The target was the bacterial co-chaperonin GroES.

Target sequence: MNFKPLANRVLIEREEEVTTTASGIIIPDNAKEKPLQGKVLAVGPDAEEEGIKVGDTVVFGKYAGTEIVLDNNEYLILNSDEILGILG

Starting minibinder sequence: SNYSMREVRVNIAGVEVTFLFIFDKNGKAIGVGLKQQEPEPQLRLIEENRERFVRVIMKYGGMSRAEAEERLEMLMRMVRKEVAAERAAR

Predicted structure:
């Protein structure tokens, strides 16, 4: 895929829900829904400047972003401010 | 980048729906998206207003009806997956 998002947008391949058993991730008590995670496939220039890189796994809210069909594939587009954290 | 992205907000049955369209350098739509909402109400809205969703995708995505229907069905499949995931988590 040679798509490159604009501005602070990030193209994500969604993964399963974040759990505490495999990774030791602490889910904030004030969250109404458990956050999700996904792999960064492409980054816009502003998101890259903020330190988000292709290959990162990022954590975000359950209803964040825009579900998108792109070249017959299912992805998620997030703004960088919808990303709660980066898993190394 | 030679891509452009455009948001289109429309009222469908009293609900504001935000579409995202992605166009290549030739102006051809290569992506269609829907801003996420609670999945069960969103799925019902689409099912109850399918023709309106198809027409928005045709008009703003510059697609034939067949292409727009295909894109909407893929979007609905994504929303159905969210509904199933939400029900399993209860």
């Amino acid at each position: 895929m040679n798509f490159k998002p604009l501005a602070n947008r990030v193209l994500i391949e969604r993964e399963e829900e974040v759990t505490t058993t495999a990774s030791g991730i602490i889910i904030p008590d004030n969250a109404k829904e458990k956050p999700l995670q996904g792999k960064v496939l492409a980054v816009g220039p502003d998101a890259e400047e903020e330190g988000i890189k292709v290959g990162d796994t990022v954590v975000f809210g359950k209803y964040a972003g825009t579900e998108i069909v792109l070249d017959n594939n299912e992805y998620l587009i997030l703004n960088s401010d919808e990303i709660l954290g980066i898993l190394g | 980048s030679n891509y452009s992205m455009r948001e289109v907000r429309v009222n469908i049955a009293g609900v504001e729906v935000t579409f995202l369209f992605i166009f290549d350098k030739n102006g051809k739509a290569i992506g269609v998206g829907l801003k996420q909402q609670e999945p069960e109400p969103q799925l019902r809205l689409i099912e109850e207003n399918r023709e309106r969703f198809v027409r928005v995708i045709m008009k703003y995505g510059g697609m034939s009806r067949a292409e727009a229907e295909e894109r909407l069905e893929m979007l609905m499949r994504m929303v159905r997956k969210e509904v199933a995931a939400e029900r399993a988590a209860r």

All structures and binding outcomes described here were computed, not measured.

## Trial 1: M5E

With M5E, predicted binding improved greatly. Met5, on the binder's first strand, had rested against the target's Phe3, Leu6 and Arg9. Glutamate gave up Phe3, kept the other two and formed a salt bridge with Arg9, already paired with binder Glu7. The charge pairing presumably outweighed the lost hydrophobic contact. This variant became the parent.

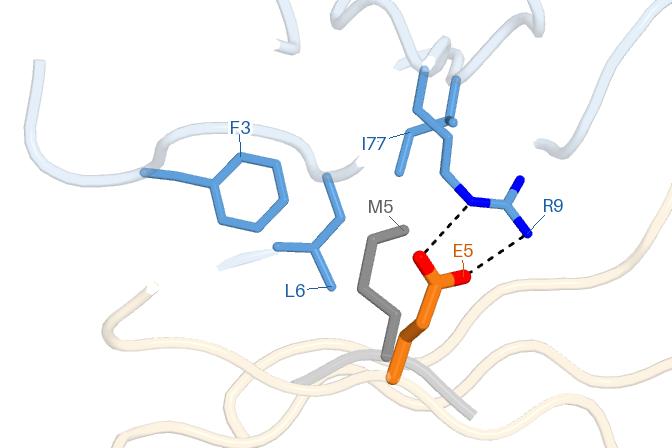
M5E beside target Phe3, Leu6, Arg9 and Ile77, with the old side chain gray, the new one orange and target residues blue. In every panel, a dashed line is a polar contact in that particular model; only those that persist from model to model count as bonds in the text.

## Trial 2: G61A

When G61A was assessed, the binder outperformed the parent in the prediction, and the mutation was kept. Neither residue at this site in the first helix made steady contact with GroES. Elsewhere, binder Leu20 settled against target Arg9, and binder Arg71 lost its hydrogen bond to target Asn72. These shifts offered no clear explanation; alanine may simply have stabilized the helix.

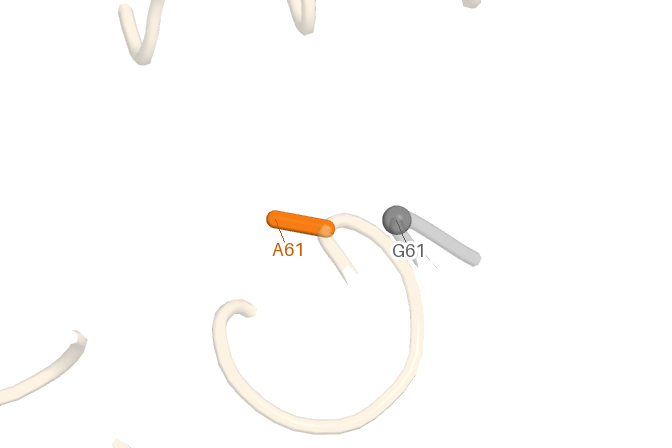
G61A, with no target residue near enough to be drawn.

## Trial 3: Q37R, R77E and E82R

The Q37R, R77E, E82R variant, built from the parent, was the stronger predicted binder and replaced it. In the binder's second helix, Glu82 had paired with target Arg14 but sat near the like charge of target Glu67. Arginine instead lay against Glu67 and formed a salt bridge with it. R77E removed a bridge to target Glu74, while loop position 37 still only grazed target Tyr63. Turning repulsion into attraction was a plausible source of the gain, though no mutation was isolated here.

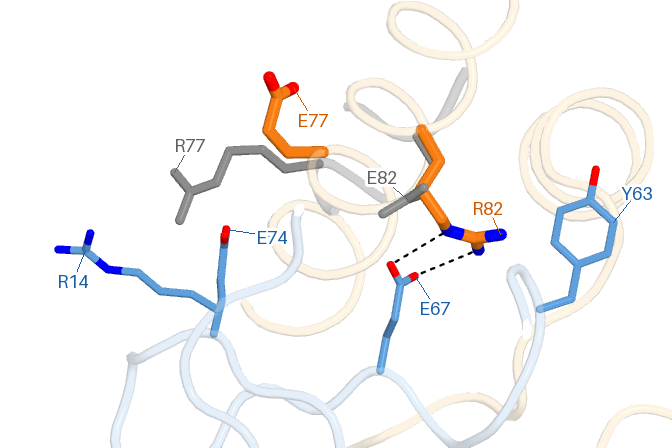
E82R and R77E with target Arg14, Tyr63, Glu67 and Glu74.

## Trial 4: R71Y

The model suggested that R71Y left affinity lower than before. Arg71, in the binder's second helix, had only brushed target Val69 and Asn72, whereas tyrosine packed against Val69. That added contact did not explain the loss, and the parent stayed.

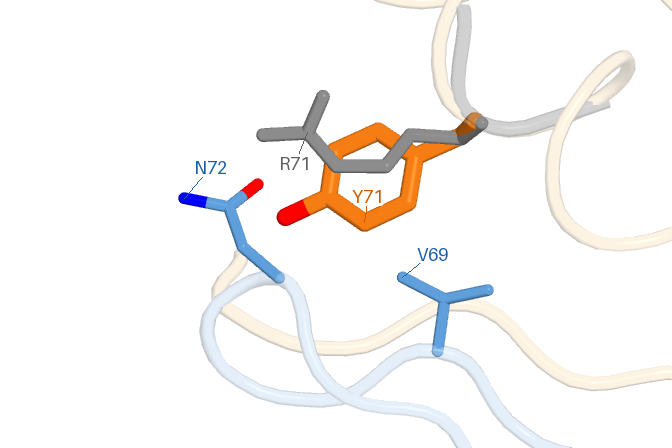
R71Y near target Val69 and Asn72.

## Trial 5: Q36K, R37P and V79I

Placed together in the parent, Q36K, R37P and V79I seemed unfavorable to predicted binding and were dropped. Binder Gln36 had nestled among target Tyr63, Gly65, Glu67 and Leu76, hydrogen-bonding to the Ala64 backbone. Lysine reached target Glu15 and the Lys62 backbone but let go of Ala64 and Leu76. Binder positions 37 and 79 remained peripheral. Either the lost glutamine fit or a loop stiffened by proline could have been responsible.

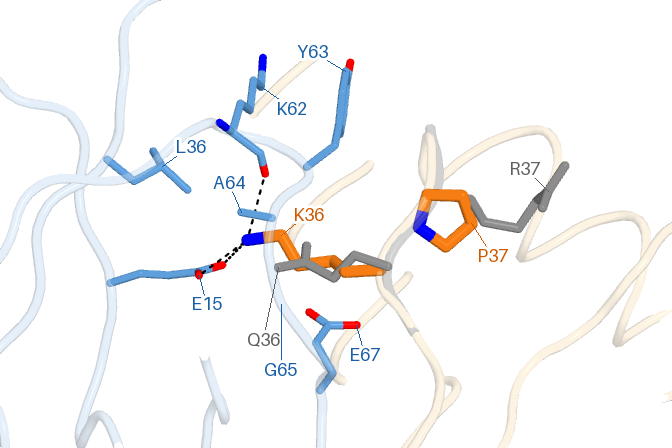
Q36K and R37P amid target Glu15, Lys62, Tyr63, Ala64, Gly65 and Glu67.

## Trial 6: K35E

As for K35E, computed binding was essentially unaffected. Lys35, on the binder's third strand, had formed a salt bridge with the target's Glu82; glutamate merely skimmed target Gly65 and Thr66. The bridge apparently contributed little, and the parent was unchanged.

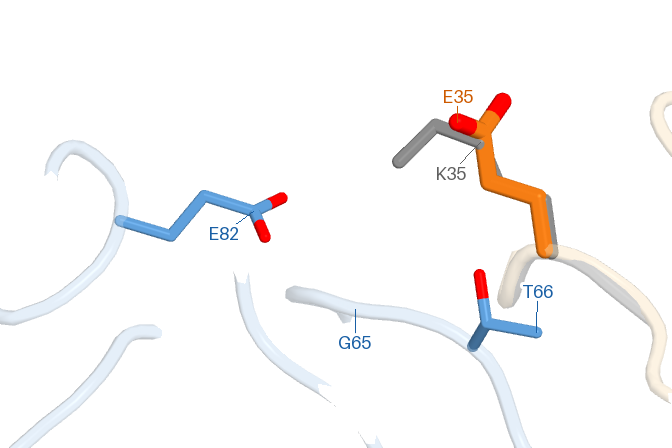
K35E with target Gly65, Thr66 and Glu82.

## Trial 7: V79I

Assessed alone, V79I was predicted to perform like the parent and was not kept. Both side chains, on the second helix, scarcely reached target Glu67. This pointed to the loop mutations as the likelier cause of the loss in trial 5.

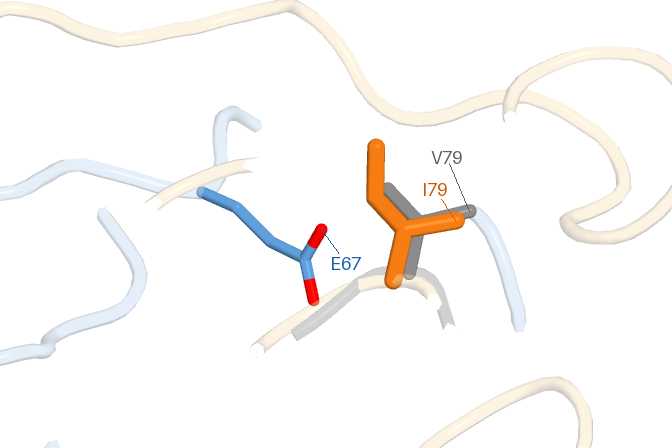
V79I near target Glu67.

## Trial 8: V32Y, R71Q and L75H

The variant carrying V32Y, R71Q and L75H was modelled as a much weaker binder than the parent and was discarded. Binder Leu75 had covered target Ile68 and Val69; the more polar histidine lay against Glu67 instead, and binder Arg82 came near the like charge of target Arg14. Binder Tyr32 kept the backbone hydrogen bond to Val69, and position 71 stayed marginal. Lost hydrophobic packing probably hurt, though the bulky tyrosine may have too.

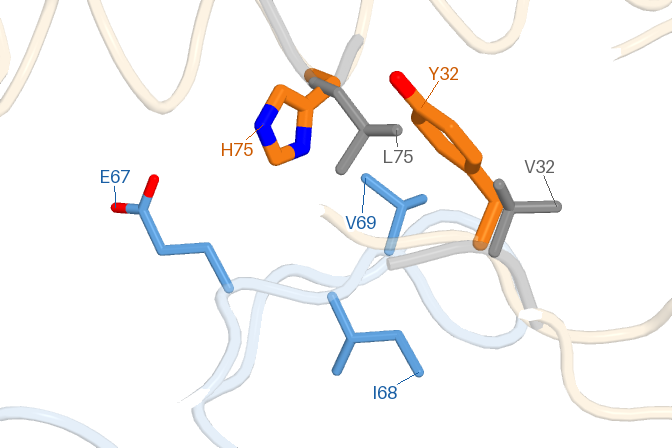
V32Y and L75H against target Glu67, Ile68 and Val69.

## Trial 9: L75F

According to the model, L75F lowered affinity, so leucine stayed. Like histidine, phenylalanine at this second-helix position traded target Ile68 and Val69 for Glu67, and binder Arg82 again approached target Arg14. A new hydrogen bond from binder Gln36 to Arg14 evidently did not compensate. The patch seemed to need leucine's shape as well as its hydrophobicity.

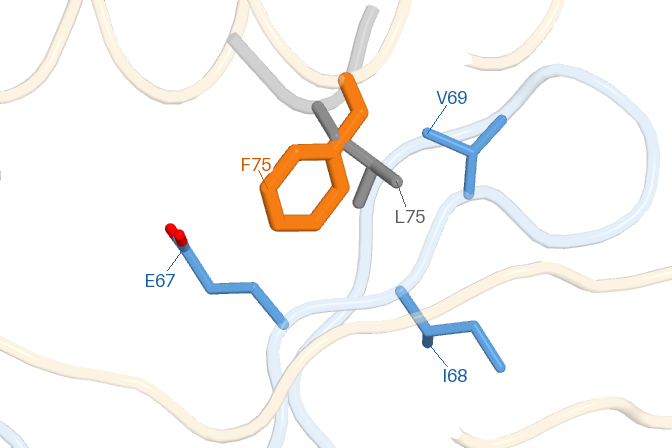
L75F beside target Glu67, Ile68 and Val69.

## Trial 10: R37Q

Placed in the parent, R37Q appeared inconsequential for predicted binding. Either loop residue made only glancing contact with target Tyr63. Arginine stayed, but the gain in trial 3 now seemed to belong to R77E, E82R or both.

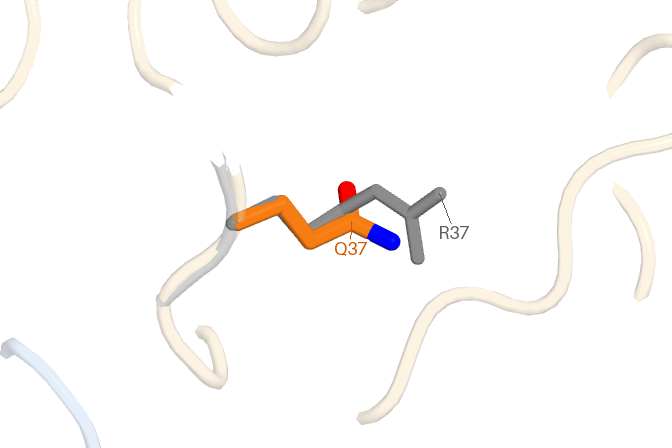
R37Q, with no target residue close enough to show.

## Trial 11: L34Q

With L34Q, predicted binding hardly moved, and the parent stood. This third-strand position held target Glu67 through a hydrogen bond between backbones, which glutamine supplied just as leucine had.

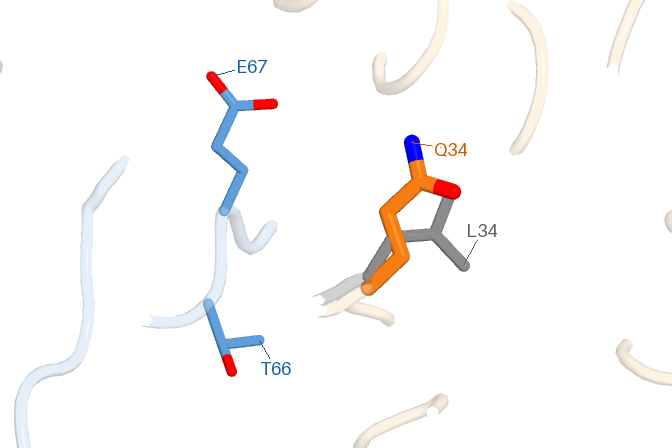
L34Q alongside target Thr66 and Glu67.

## Trial 12: E5D, L34H and M78H

With E5D, L34H and M78H assessed together, the binder was predicted to underperform the parent, which was retained. The shorter binder Asp5 still paired with target Arg9 but no longer packed against it or Leu6. Both histidines hydrogen-bonded to target Glu67, yet binder Arg82 lost its packing there. Binder Ile22 also left target Leu70, and binder Lys81 lost its bridge to target Glu74. The new bonds apparently fell short of these losses, though no single mutation could be blamed.

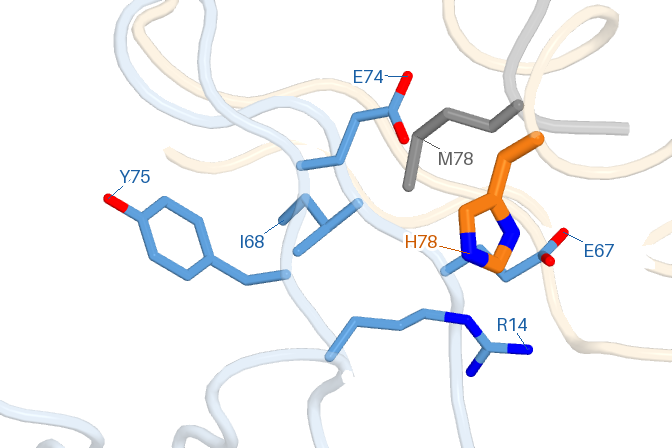
M78H among target Arg14, Glu67, Ile68, Glu74 and Tyr75.

## Trial 13: Y3M, V32L and V79R

Built from the parent, the Y3M, V32L, V79R variant was by far the weaker predicted binder and was set aside. Binder Met3 still met target Phe3, binder Leu32 kept its backbone bond to target Val69, and binder Arg79 gained a salt bridge with target Glu67. Binder Glu86 stopped packing against target Tyr63, but the contacts hardly explained so large a fall. Larger residues replacing the valines may have strained the binder's fold.

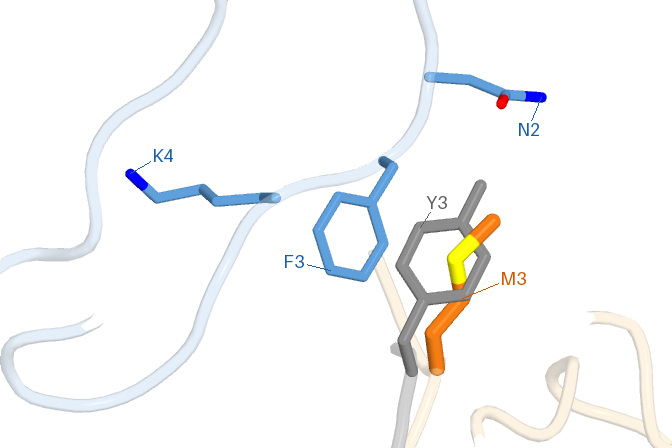
Y3M next to target Asn2, Phe3 and Lys4.

## Trial 14: K35N

The model suggested that K35N left affinity about where it was, and lysine stayed. Asparagine, like glutamate earlier, lost the salt bridge to target Glu82, reinforcing the view that this pairing was dispensable.

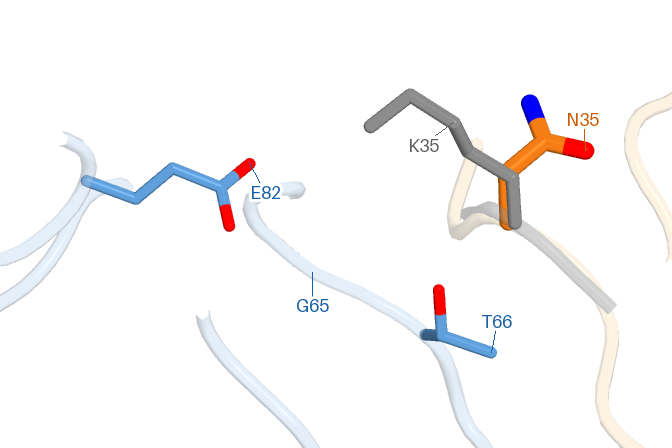
K35N with target Gly65, Thr66 and Glu82.

## Trial 15: L20W

In the parent, L20W looked unfavorable to computed binding and was not adopted. On the second strand, tryptophan lay against target Arg9 and Thr66 as leucine had. However, binder Glu7 lost its salt bridge to Arg9, and binder Arg82 drew near target Arg14. The large ring probably disturbed the charge pairing around Arg9.

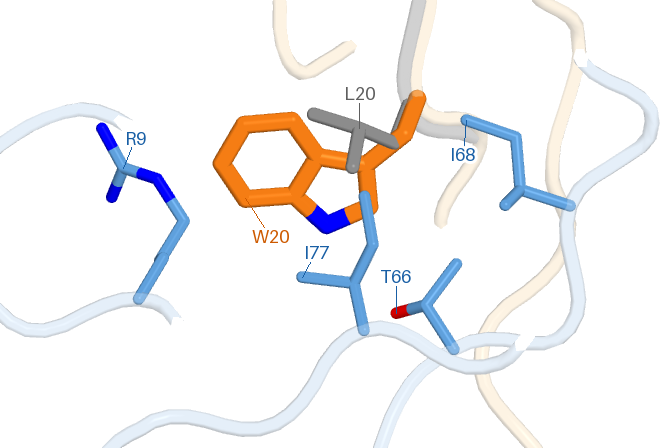
L20W among target Arg9, Thr66, Ile68 and Ile77.

## Trial 16: G33V

With G33V, predicted binding suffered badly, and glycine was retained. Binder Gly33 had lightly touched target Thr66, Glu67 and Ile68 from the middle of the paired third strand. The variant could not be placed reliably on GroES, so its contacts were unknown. A branched side chain may have left the strands no room to meet.

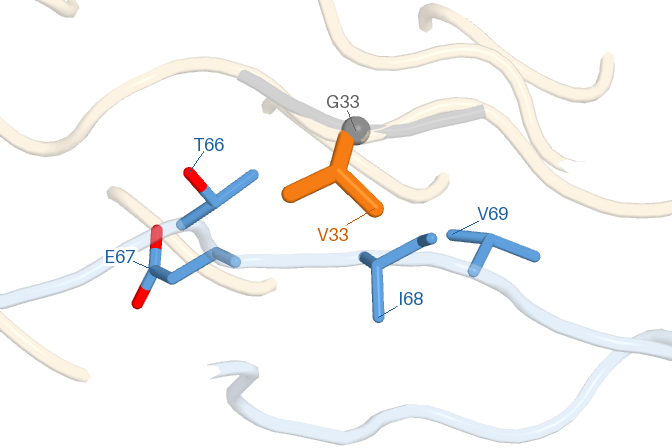
G33V laid onto the parent's pose, with target Thr66, Glu67, Ile68 and Val69.

## Trial 17: E5M, I30V and L34V

Assessed as a set, E5M, I30V and L34V fell short of the parent in predicted binding and were dropped. Binder Met5 regained target Phe3 but forfeited the salt bridge to target Arg9, while both valines preserved the third strand's backbone bonds. Given trial 1, the lost charge was the likeliest cause, although the valines were not tested separately.

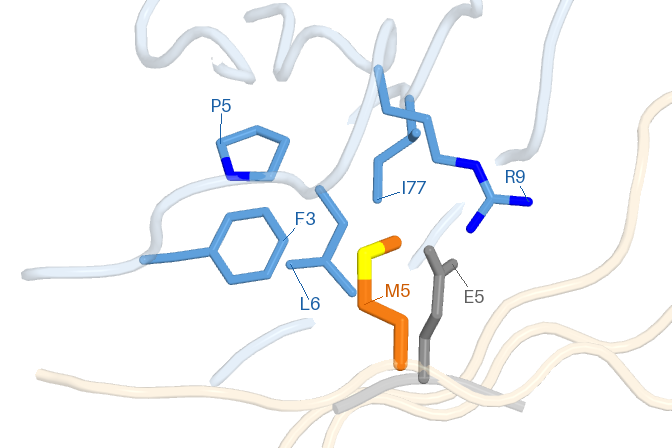
E5M with target Phe3, Pro5, Leu6, Arg9 and Ile77.

## Trial 18: I30R

The I30R variant was predicted to be neither stronger nor weaker than the parent, which stayed. On the third strand, isoleucine had leaned on target Leu70. Arginine exchanged that for a salt bridge with target Asp71 and a hydrogen bond to the backbone of target Asn2, keeping the backbone pairing with Asp71. The polar gains seemed to balance the hydrophobic loss.

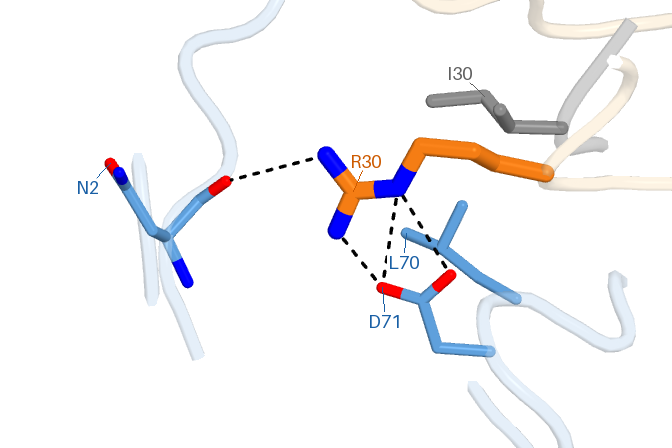
I30R near target Asn2, Leu70 and Asp71.

## The final design

The best design came from trial 3. It carried M5E, Q37R, G61A, R77E and E82R, and was predicted to bind far better than the start, with a confidently modelled interface.

Final sequence: SNYSEREVRVNIAGVEVTFLFIFDKNGKAIGVGLKQREPEPQLRLIEENRERFVRVIMKYAGMSRAEAEERLEMLMEMVRKRVAAERAAR

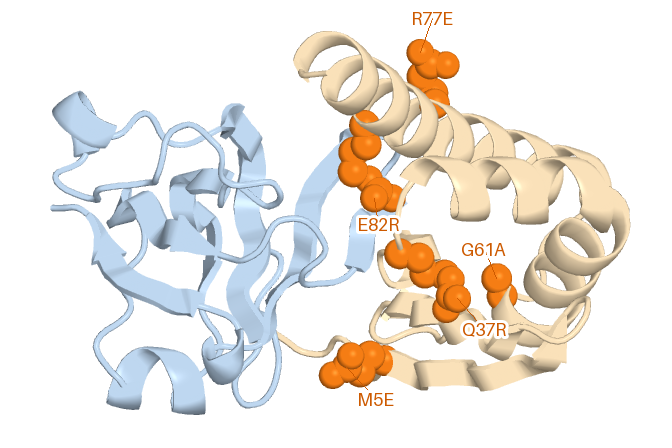
The final complex, with GroES pale blue, the binder pale orange and side chains that differ from the start as orange spheres.

## What GroES wanted from a binder

The predictions favored backbone pairing of binder positions 30, 32, 34 and 36 with target Asp71, Val69, Glu67 and Gly65. Within that stretch, binder positions 30, 34 and 35 tolerated polar substitutions, whereas 33 strongly preferred glycine to valine. Binder Val32 and Gln36 looked worth keeping, though they were only changed in combinations.

Around the strand, the predictions favored complementary charge: glutamates at binder positions 5 and 7 for target Arg9, and probably arginine at 82 for target Glu67. Leucine suited binder position 20, beside Arg9, and position 75, over target Ile68 and Val69. Binder Ile22 and Met78 added packing, and away from the interface alanine was preferred to glycine at 61.

The changes to avoid, by these predictions, were aromatic rings at binder positions 20, 71 and 75, added bulk at 33 and loss of the glutamate at 5. Extra polar contacts alone were no guarantee of better predicted binding.